The binder covered a tyrosine-rich helical surface and a neighbouring stretch of helix and loop bearing several acidic side chains. The target was an HNH nuclease domain-containing protein from Bacillaceae, and the 75-residue minibinder met it mainly through helix 4, supported by helix 3 and the loop between them.

Target sequence: MMSTCRVCKKEKPRYEFEKDSRVKSEDGRTNRCRECKSAANNKAYKAFGRLKEKYPKYGIEIEITKEEVAQLFDAVEGSCYYCGVEESEETGTLQLEHIRPLSQGGRNHISNLLISCRSCNAKKRDKPIVAFYHEYGRFDYYYLPSVIKHIAYFTKRTTEEVEAELVAEYHEYMAEKKRTG

Starting binder: MTREERILQELEDFLESELFERLLELIAQGSEEALEEIVRRFRKALDEMSTAEALKRYNQIFFRAMKAVKRAKAQ

Backbone model:
């Protein structure tokens, strides 16, 4: 029996697709082949390795595990969390993104990490999320609620508490810009 | 079926509905009201998501919807 992998688009024997009890397909198997799953895990482990290499030498703690990084990459299924663009040769590989920049008190913790495309990562740089929302037209306000929910879930807070924190970060950022600009 | 699973299925069904297609047509014509209706449905569903697995599935459905919205706006 052959199935088409939704990622690589190749026809593969059904045993190349893992069983998952949450999947409602005829044989209980996923629609992503083992090869593409392995490739996604490799991306996550490389991204984790870069965190481990870069930040401890600056005294910045790593509070996320490689398994949690893999969960983040798996959750977006090849699409940028901010703009939804699919990873491709043209758009480049997806990257770990700090919601609150480390320079502004952000941490290497799952509550502060998402997966974004190269373009969004480059445009956001050291901006807090609300400032990025206002300045970058492809980060529509429609993605911001799910970012807030992500933070709220992993910090055990309400969305209102998270919104208040993000607004405060934005005001602090804007005050800093006025002093330097 | 859990409450979260039912809500997520309803969003999937919404994306396949004639209503969603009509909202996309209105968005292509510049309707902010049609866009707000799509966003309202997703925000309501998001409020009910309480697990990482539910958020994962929510985001997948949301990305599909927003791709359709972006294509409609570009017309």
């Amino acid at each position: 029996m052959m199935s088409t992998c939704r990622v690589c688009k190749k026809e593969k024997p059904r045993y190349e697709f893992e069983k998952d009890s949450r999947v409602k397909s005829e044989d209980g198997r996923t629609n992503r082949c083992r090869e593409c799953k392995s490739a996604a895990n490799n991306k996550a482990y490389k991204a984790f390795g870069r965190l481990k290499e870069k930040y401890p030498k600056y005294g910045i703690e790593i509070e996320i595990t490689k398994e949690e990084v893999a969960q983040l990459f798996d959750a977006v299924e090849g699409s940028c969390y901010y703009c939804g663009v699919e990873e491709s040769e043209e758009t480049g590989t997806l990257q770990l993104e700090h919601i609150r920049p480390l320079s502004q008190g952000g941490r290497n913790h799952i509550s502060n990490l998402l997966i974004s495309c190269r373009s969004c990562n480059a445009k956001k740089r050291d901006k807090p999320i609300v400032a990025f929302y206002h300045e970058y037209g492809r980060f529509d306000y429609y993605y911001l609620p799910s970012v807030i929910k992500h933070i709220a879930y992993f910090t055990k807070r309400t969305t209102e508490e998270v919104e208040a924190e993000l607004v405060a970060e934005y005001h602090e950022y804007m005050a800093e810009k006025k002093r330097t600009g | 079926m859990t409450r979260e699973e039912r809500i997520l299925q309803e969003l999937e069904d919404f994306l396949e509905s004639e209503l969603f297609e009509r909202l996309l047509e209105l968005i292509a014509q510049g309707s902010e009201e049609a866009l707000e209706e799509i966003v309202r449905r997703f925000r309501k569903a998001l409020d009910e998501m309480s697990t990482a697995e539910a958020l994962k599935r929510y985001n997948q459905i949301f990305f599909r919807a927003m791709k359709a919205v972006k294509r409609a706006k570009a017309q």

All structures and binding effects here were calculated, and confirming them would take experiments. Each variant was made from the running best, initially the starting binder, and compared with it.

## Variant 1: position 46

The mutation p.Leu46Phe enlarged a loop residue that rested against the target's Pro145, Ser146 and Lys149. It was predicted to destabilize the complex and was dropped. The variant could not be placed reliably, so crowding by the ring was only a guess.

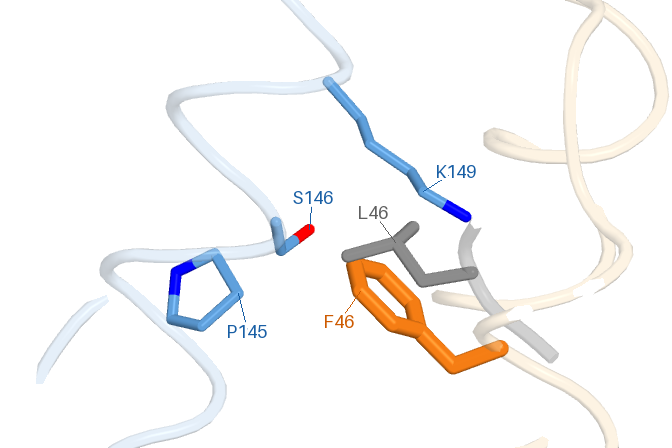
Binder p.Leu46Phe, old side chain gray and new orange, with target Pro145, Ser146 and Lys149 in blue. These views use one predicted model apiece and draw its polar contacts as dashes; the discussion ignores those that don't recur across predictions.

## Variant 2: position 70

On helix 4, p.Lys70Val replaced a lysine lying near the target's Arg138. By the model, this variant was more likely to bind, and it became the running best. Valine only grazed target Cys83. The lysine had probably suffered charge repulsion without any contact to compensate.

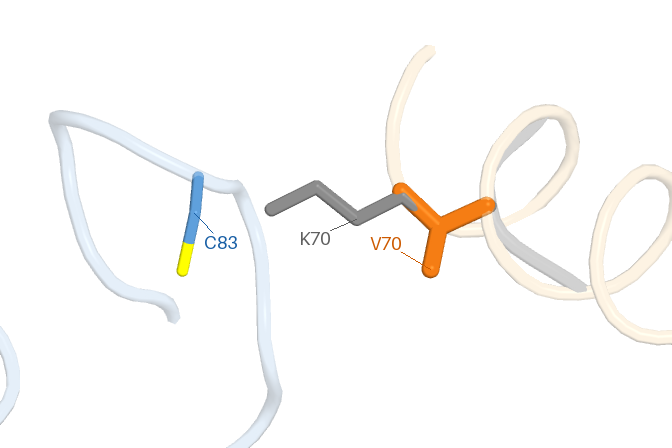
Binder p.Lys70Val with target Cys83, the old binder superimposed on the new pose.

## Variant 3: position 49

Loop residue Met49, linked to target Lys149 by a backbone hydrogen bond, was changed by p.Met49Arg. The model rated binding less likely, so methionine stayed. No dependable pose emerged, although repulsion between arginine and that lysine was plausible.

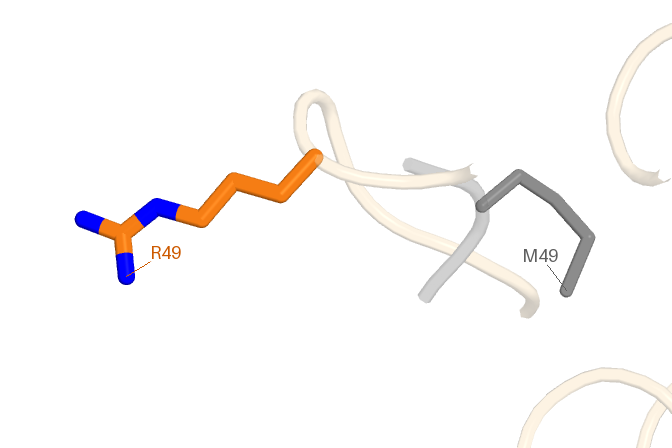
Binder p.Met49Arg overlaid on the earlier design's pose, with no target residue near enough to draw.

## Variant 4: position 52

With p.Ala52Leu, a larger side chain replaced a helix 4 alanine lying against target Tyr153. Predicted stability was essentially unchanged, and alanine was retained. Leucine reached target Phe154 as well, but the extra hydrophobic contact apparently brought little net benefit.

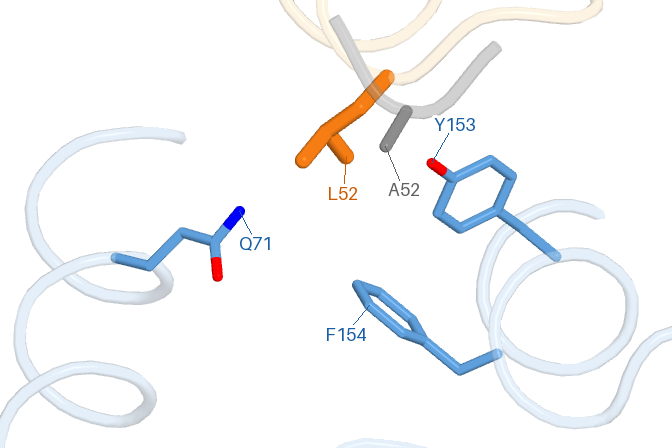
Binder p.Ala52Leu with target Gln71, Tyr153 and Phe154.

## Variant 5: position 70

The mutation p.Val70Arg replaced the valine that brushed target Cys83. It was predicted to stabilize the complex and was carried forward. Arginine hydrogen-bonded to the backbone of target Cys83 and Gly84 and lay against that glycine. These bonds, which neither lysine nor valine had made, probably outweighed returning a positive charge near target Arg138.

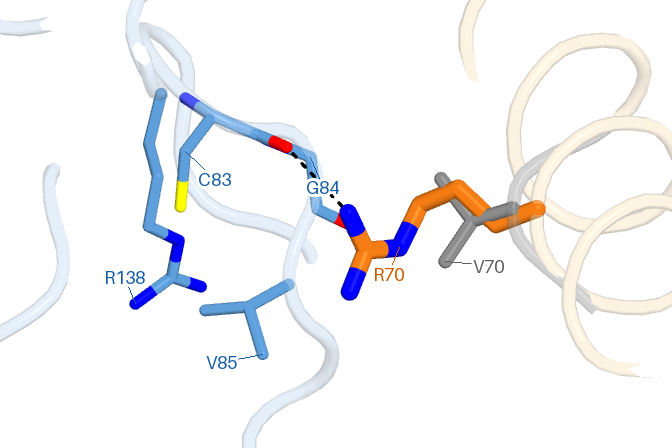
Binder p.Val70Arg with target Cys83, Gly84, Val85 and Arg138.

## Variant 6: position 43

On helix 3, p.Arg43Lys shortened a side chain that leaned on target Pro145, keeping its charge. The variant was much less likely to bind, by the model, and was discarded. Lysine contacted target Tyr142 instead, while binder Leu35 lost that ring. Binder Gln60 traded hydrogen bonds with target Asp74 and Ala75 for one with Glu77, suggesting that a conservative swap had shifted the wider interface.

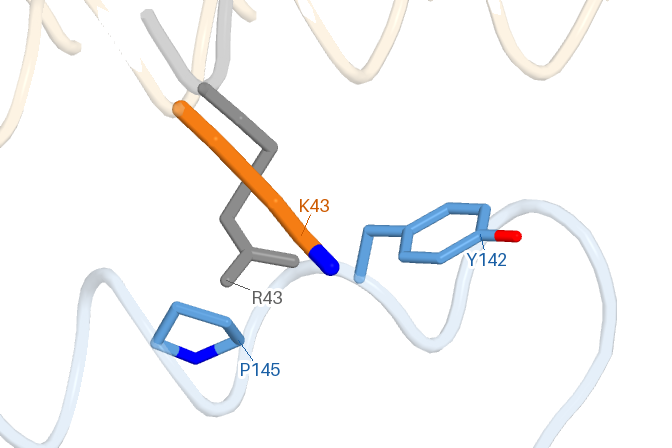
Binder p.Arg43Lys with target Tyr142 and Pro145.

## Variant 7: position 49

The mutation p.Met49Trp put a large aromatic where methionine had a backbone hydrogen bond to target Lys149. A more stable complex was predicted, making this the running best. Tryptophan only skimmed target Lys149 and Tyr153, so the benefit may have been indirect. Binder Leu55 gained contact with target Phe154 and binder Asn59 hydrogen-bonded to target Tyr81, although binder Phe62 lost target Tyr142.

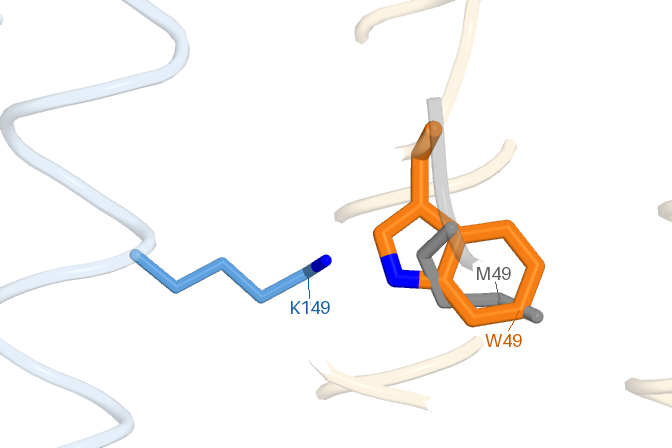
Binder p.Met49Trp with target Lys149.

## Variant 8: positions 48 and 67

In p.Glu48Asn/p.Lys67Glu, the original loop glutamate had no consistent partner, whereas the helix 4 lysine bonded to the backbone of target Glu77 and touched Glu86. The pair was predicted to destabilize the complex severely, and neither was kept. The pose was uncertain. Placing an acid between two target glutamates was a likely problem, but neither mutation was tested alone.

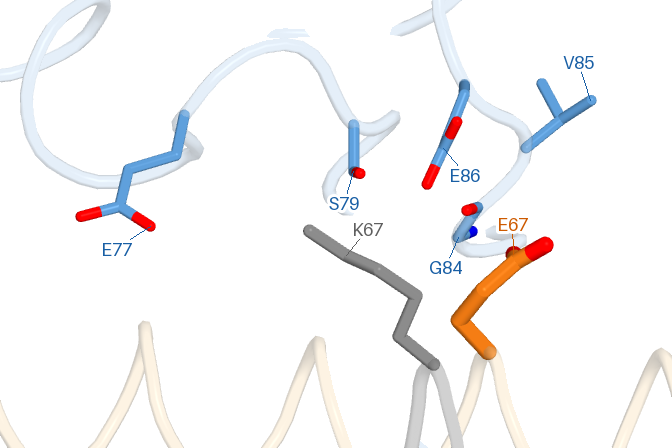
Binder p.Lys67Glu with target Glu77, Ser79, Gly84, Val85 and Glu86.

## Variant 9: position 50

A loop serine in faint contact with target Tyr153 was replaced in p.Ser50Arg. The model found binding about equally likely, and serine remained. Arginine touched the tyrosine just as lightly. Binder Lys67 gained packing against target Glu77 while binder Asn59 lost its bond to target Tyr81, changes that perhaps cancelled.

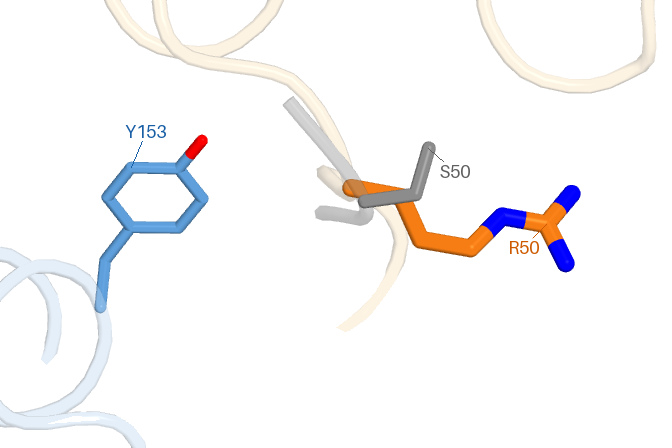
Binder p.Ser50Arg with target Tyr153.

## Variant 10: position 62

The mutation p.Phe62Met removed a helix 4 ring that sat against target Tyr143. Modelled binding became far less likely, so phenylalanine stayed. Methionine made only glancing contact with target Tyr142 and Ser146. Although binder Arg43 regained target Pro145, a flexible chain apparently could not replace the aromatic packing.

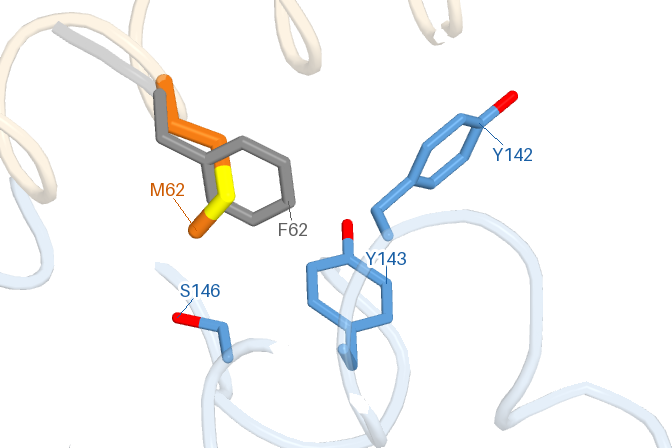
Binder p.Phe62Met with target Tyr142, Tyr143 and Ser146.

## Variant 11: position 70

Before p.Arg70Phe, the arginine bonded to the backbone of target Cys83 and Gly84, lay along Gly84 and Val85, and sat near Arg138. Strong destabilization was predicted, and the mutation was dropped. Phenylalanine kept only target Val85, and binder Met66 lost target Tyr142. Relieving repulsion evidently could not repay the lost hydrogen bonds, and the ring may also have fitted poorly.

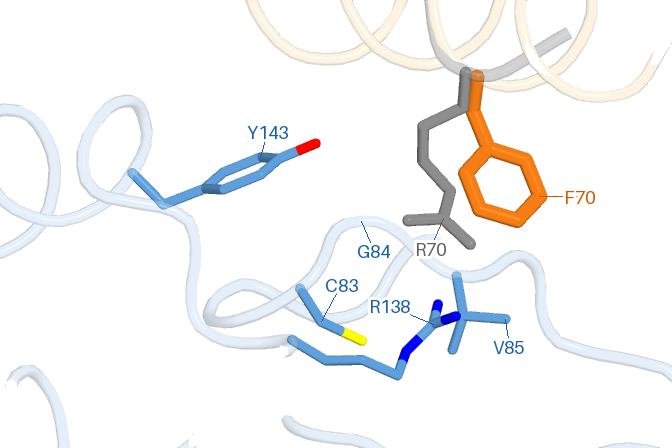
Binder p.Arg70Phe with target Cys83, Gly84, Val85, Arg138 and Tyr143.

## Variant 12: position 63

On helix 4, p.Phe63Ser replaced a ring nestled among target Val76, Tyr81 and Tyr143. By the model, this variant was far less likely to bind, and it was set aside. Serine scarcely reached target Val76 and Ser79, probably leaving a hydrophobic hollow unfilled. Binder Asn59 gained packing against target Tyr81, but binder Lys56, Gln60 and Arg70 all lost interactions.

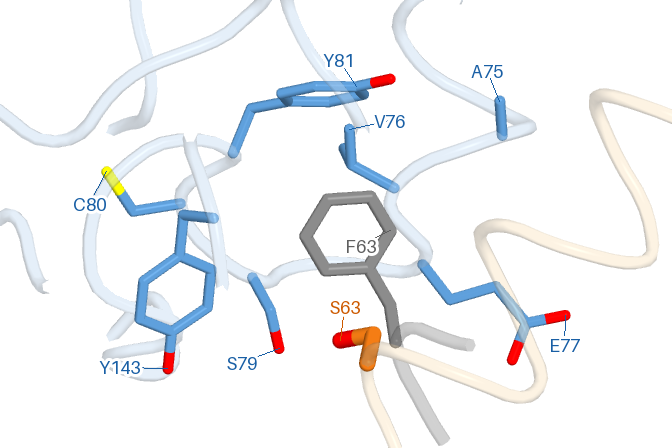
Binder p.Phe63Ser with target Ala75, Val76, Glu77, Ser79, Cys80, Tyr81 and Tyr143.

## Variant 13: position 55

The mutation p.Leu55Ile moved the branch point of a helix 4 side chain touching target Tyr153 and Phe154. It was predicted to destabilize the complex and was not kept. Isoleucine contacted only the tyrosine, suggesting that leucine's shape was needed to reach both rings.

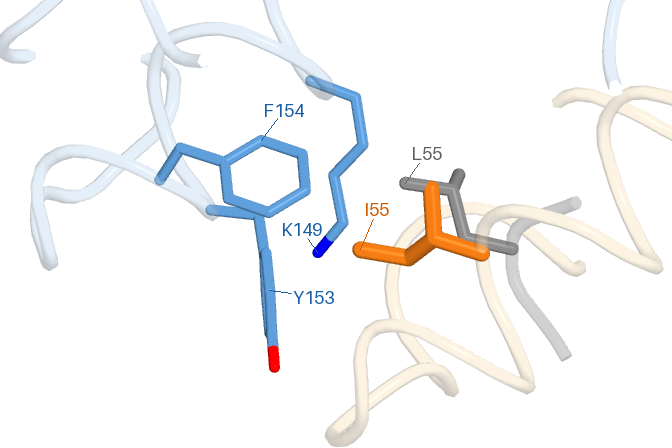
Binder p.Leu55Ile with target Lys149, Tyr153 and Phe154.

## Variant 14: position 62

With p.Phe62Tyr, the ring adjoining target Tyr143 gained a hydroxyl. The model judged binding much less likely, leaving the running best unchanged. There was no trustworthy pose to explain this, though the site may lack room or a partner for a polar group.

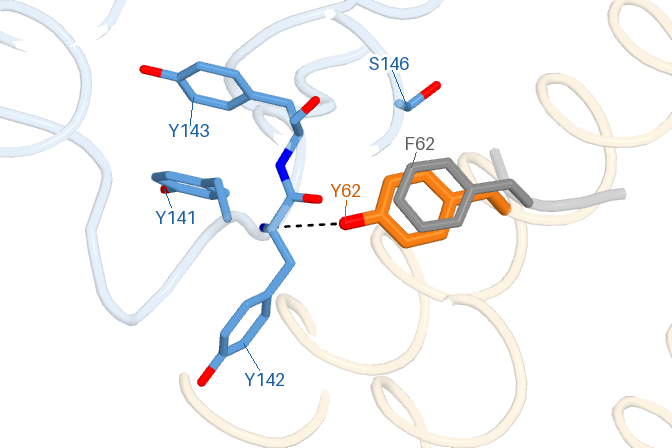
Binder p.Phe62Tyr with target Tyr141, Tyr142, Tyr143 and Ser146.

## Variant 15: positions 43 and 67

The pair p.Arg43Gln/p.Lys67Arg changed an arginine that by then had no lasting contact and a lysine that bonded to target Glu77's backbone and touched Glu86. Together they were predicted to stabilize the complex, and both were kept.

Binder Gln43 lightly brushed target Tyr141, Pro145 and Lys149. Binder Arg67 still touched target Glu86, formed a salt bridge with Glu77, and hydrogen-bonded to Ser79 and the backbone of Val76 and Glu77. Binder Glu48 gained a bond to target Thr159's backbone and binder Phe63 reached target Ser79, while binder Arg64 lost target Glu77. The new arginine's network plausibly helped, but the two mutations' contributions could not be separated.

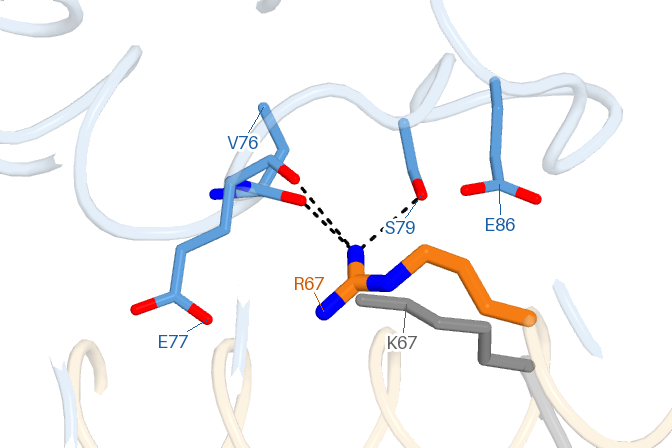
Binder p.Lys67Arg with target Val76, Glu77, Ser79 and Glu86.

## Variant 16: position 60

The mutation p.Gln60Met replaced a helix 4 glutamine that hydrogen-bonded to target Asp74's side chain and backbone, shared a backbone bond with Ala75, and touched Ala75 and Glu77. Predicted stability fell, so glutamine stayed. Methionine preserved only the Ala75 interactions, and losing the amide was the likely cost. Binder Gln9 and Asn59 also lost target Lys24 and Ala75, respectively.

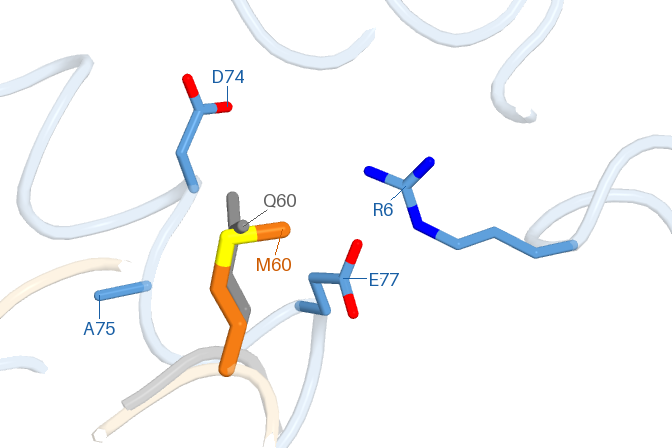
Binder p.Gln60Met with target Arg6, Asp74, Ala75 and Glu77.

## Variant 17: position 71

On helix 4, p.Arg71Asp reversed a charge that lay near target Lys9 and formed a salt bridge with Glu86. The variant was less likely to bind, by the model, and was dropped. Aspartate now faced that glutamate, probably turning attraction into repulsion. Binder Arg67 took up a bridge to target Glu86 and binder Leu46 gained packing, but binder Glu48 lost target Thr158 and Thr159.

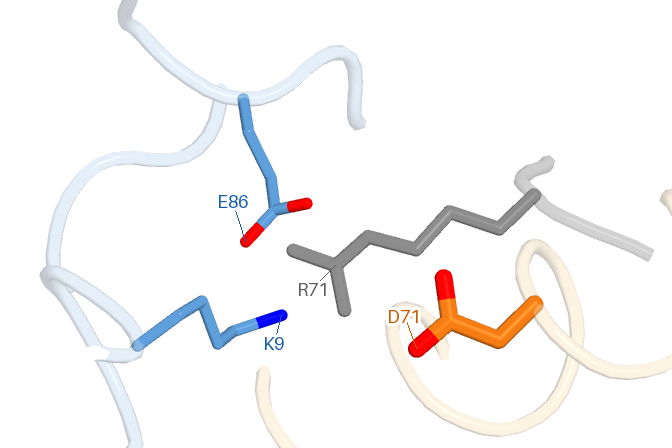
Binder p.Arg71Asp with target Lys9 and Glu86.

## The resulting design

Variant 15 was best overall, carrying p.Arg43Gln/p.Met49Trp/p.Lys67Arg/p.Lys70Arg relative to the start. By the model, it was far more likely to bind than the starting binder, and its interface was predicted with confidence.

Final binder: MTREERILQELEDFLESELFERLLELIAQGSEEALEEIVRRFQKALDEWSTAEALKRYNQIFFRAMRAVRRAKAQ

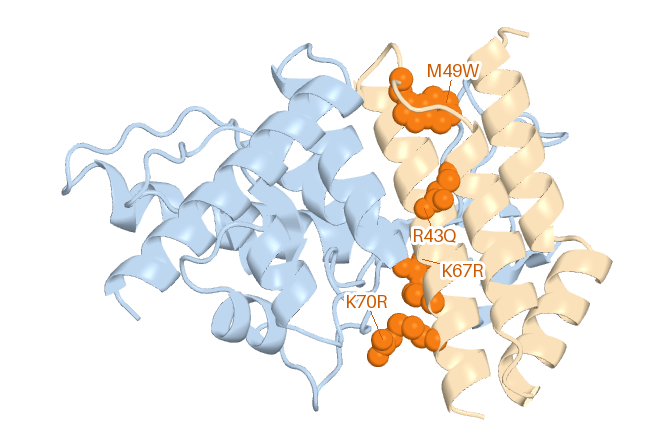
The final complex, target pale blue and binder pale orange, with side chains differing from the start as orange spheres.

The predictions favored a precisely shaped hydrophobic centre on binder helix 4: Phe62 against target Tyr143, Phe63 among target Val76, Tyr81 and Tyr143, and Leu55 spanning target Tyr153 and Phe154. Beside it they favored long hydrogen-bond donors, binder Gln60 and Arg70, reaching the target backbone, and a positive residue at 71 facing target Glu86. Tryptophan suited binder position 49, while binder Arg67 and Gln43 were supported only as a pair.

The predictions gave no reward for the larger residues tried at binder positions 50 and 52. They disfavored acids facing the target's acidic loop, phenylalanine at 46, arginine at 49, serine at 63, and nonpolar replacements for binder Gln60 or Arg70. Even mild-looking binder swaps were predicted to cost stability: lysine at 43, isoleucine at 55, and methionine or tyrosine at 62.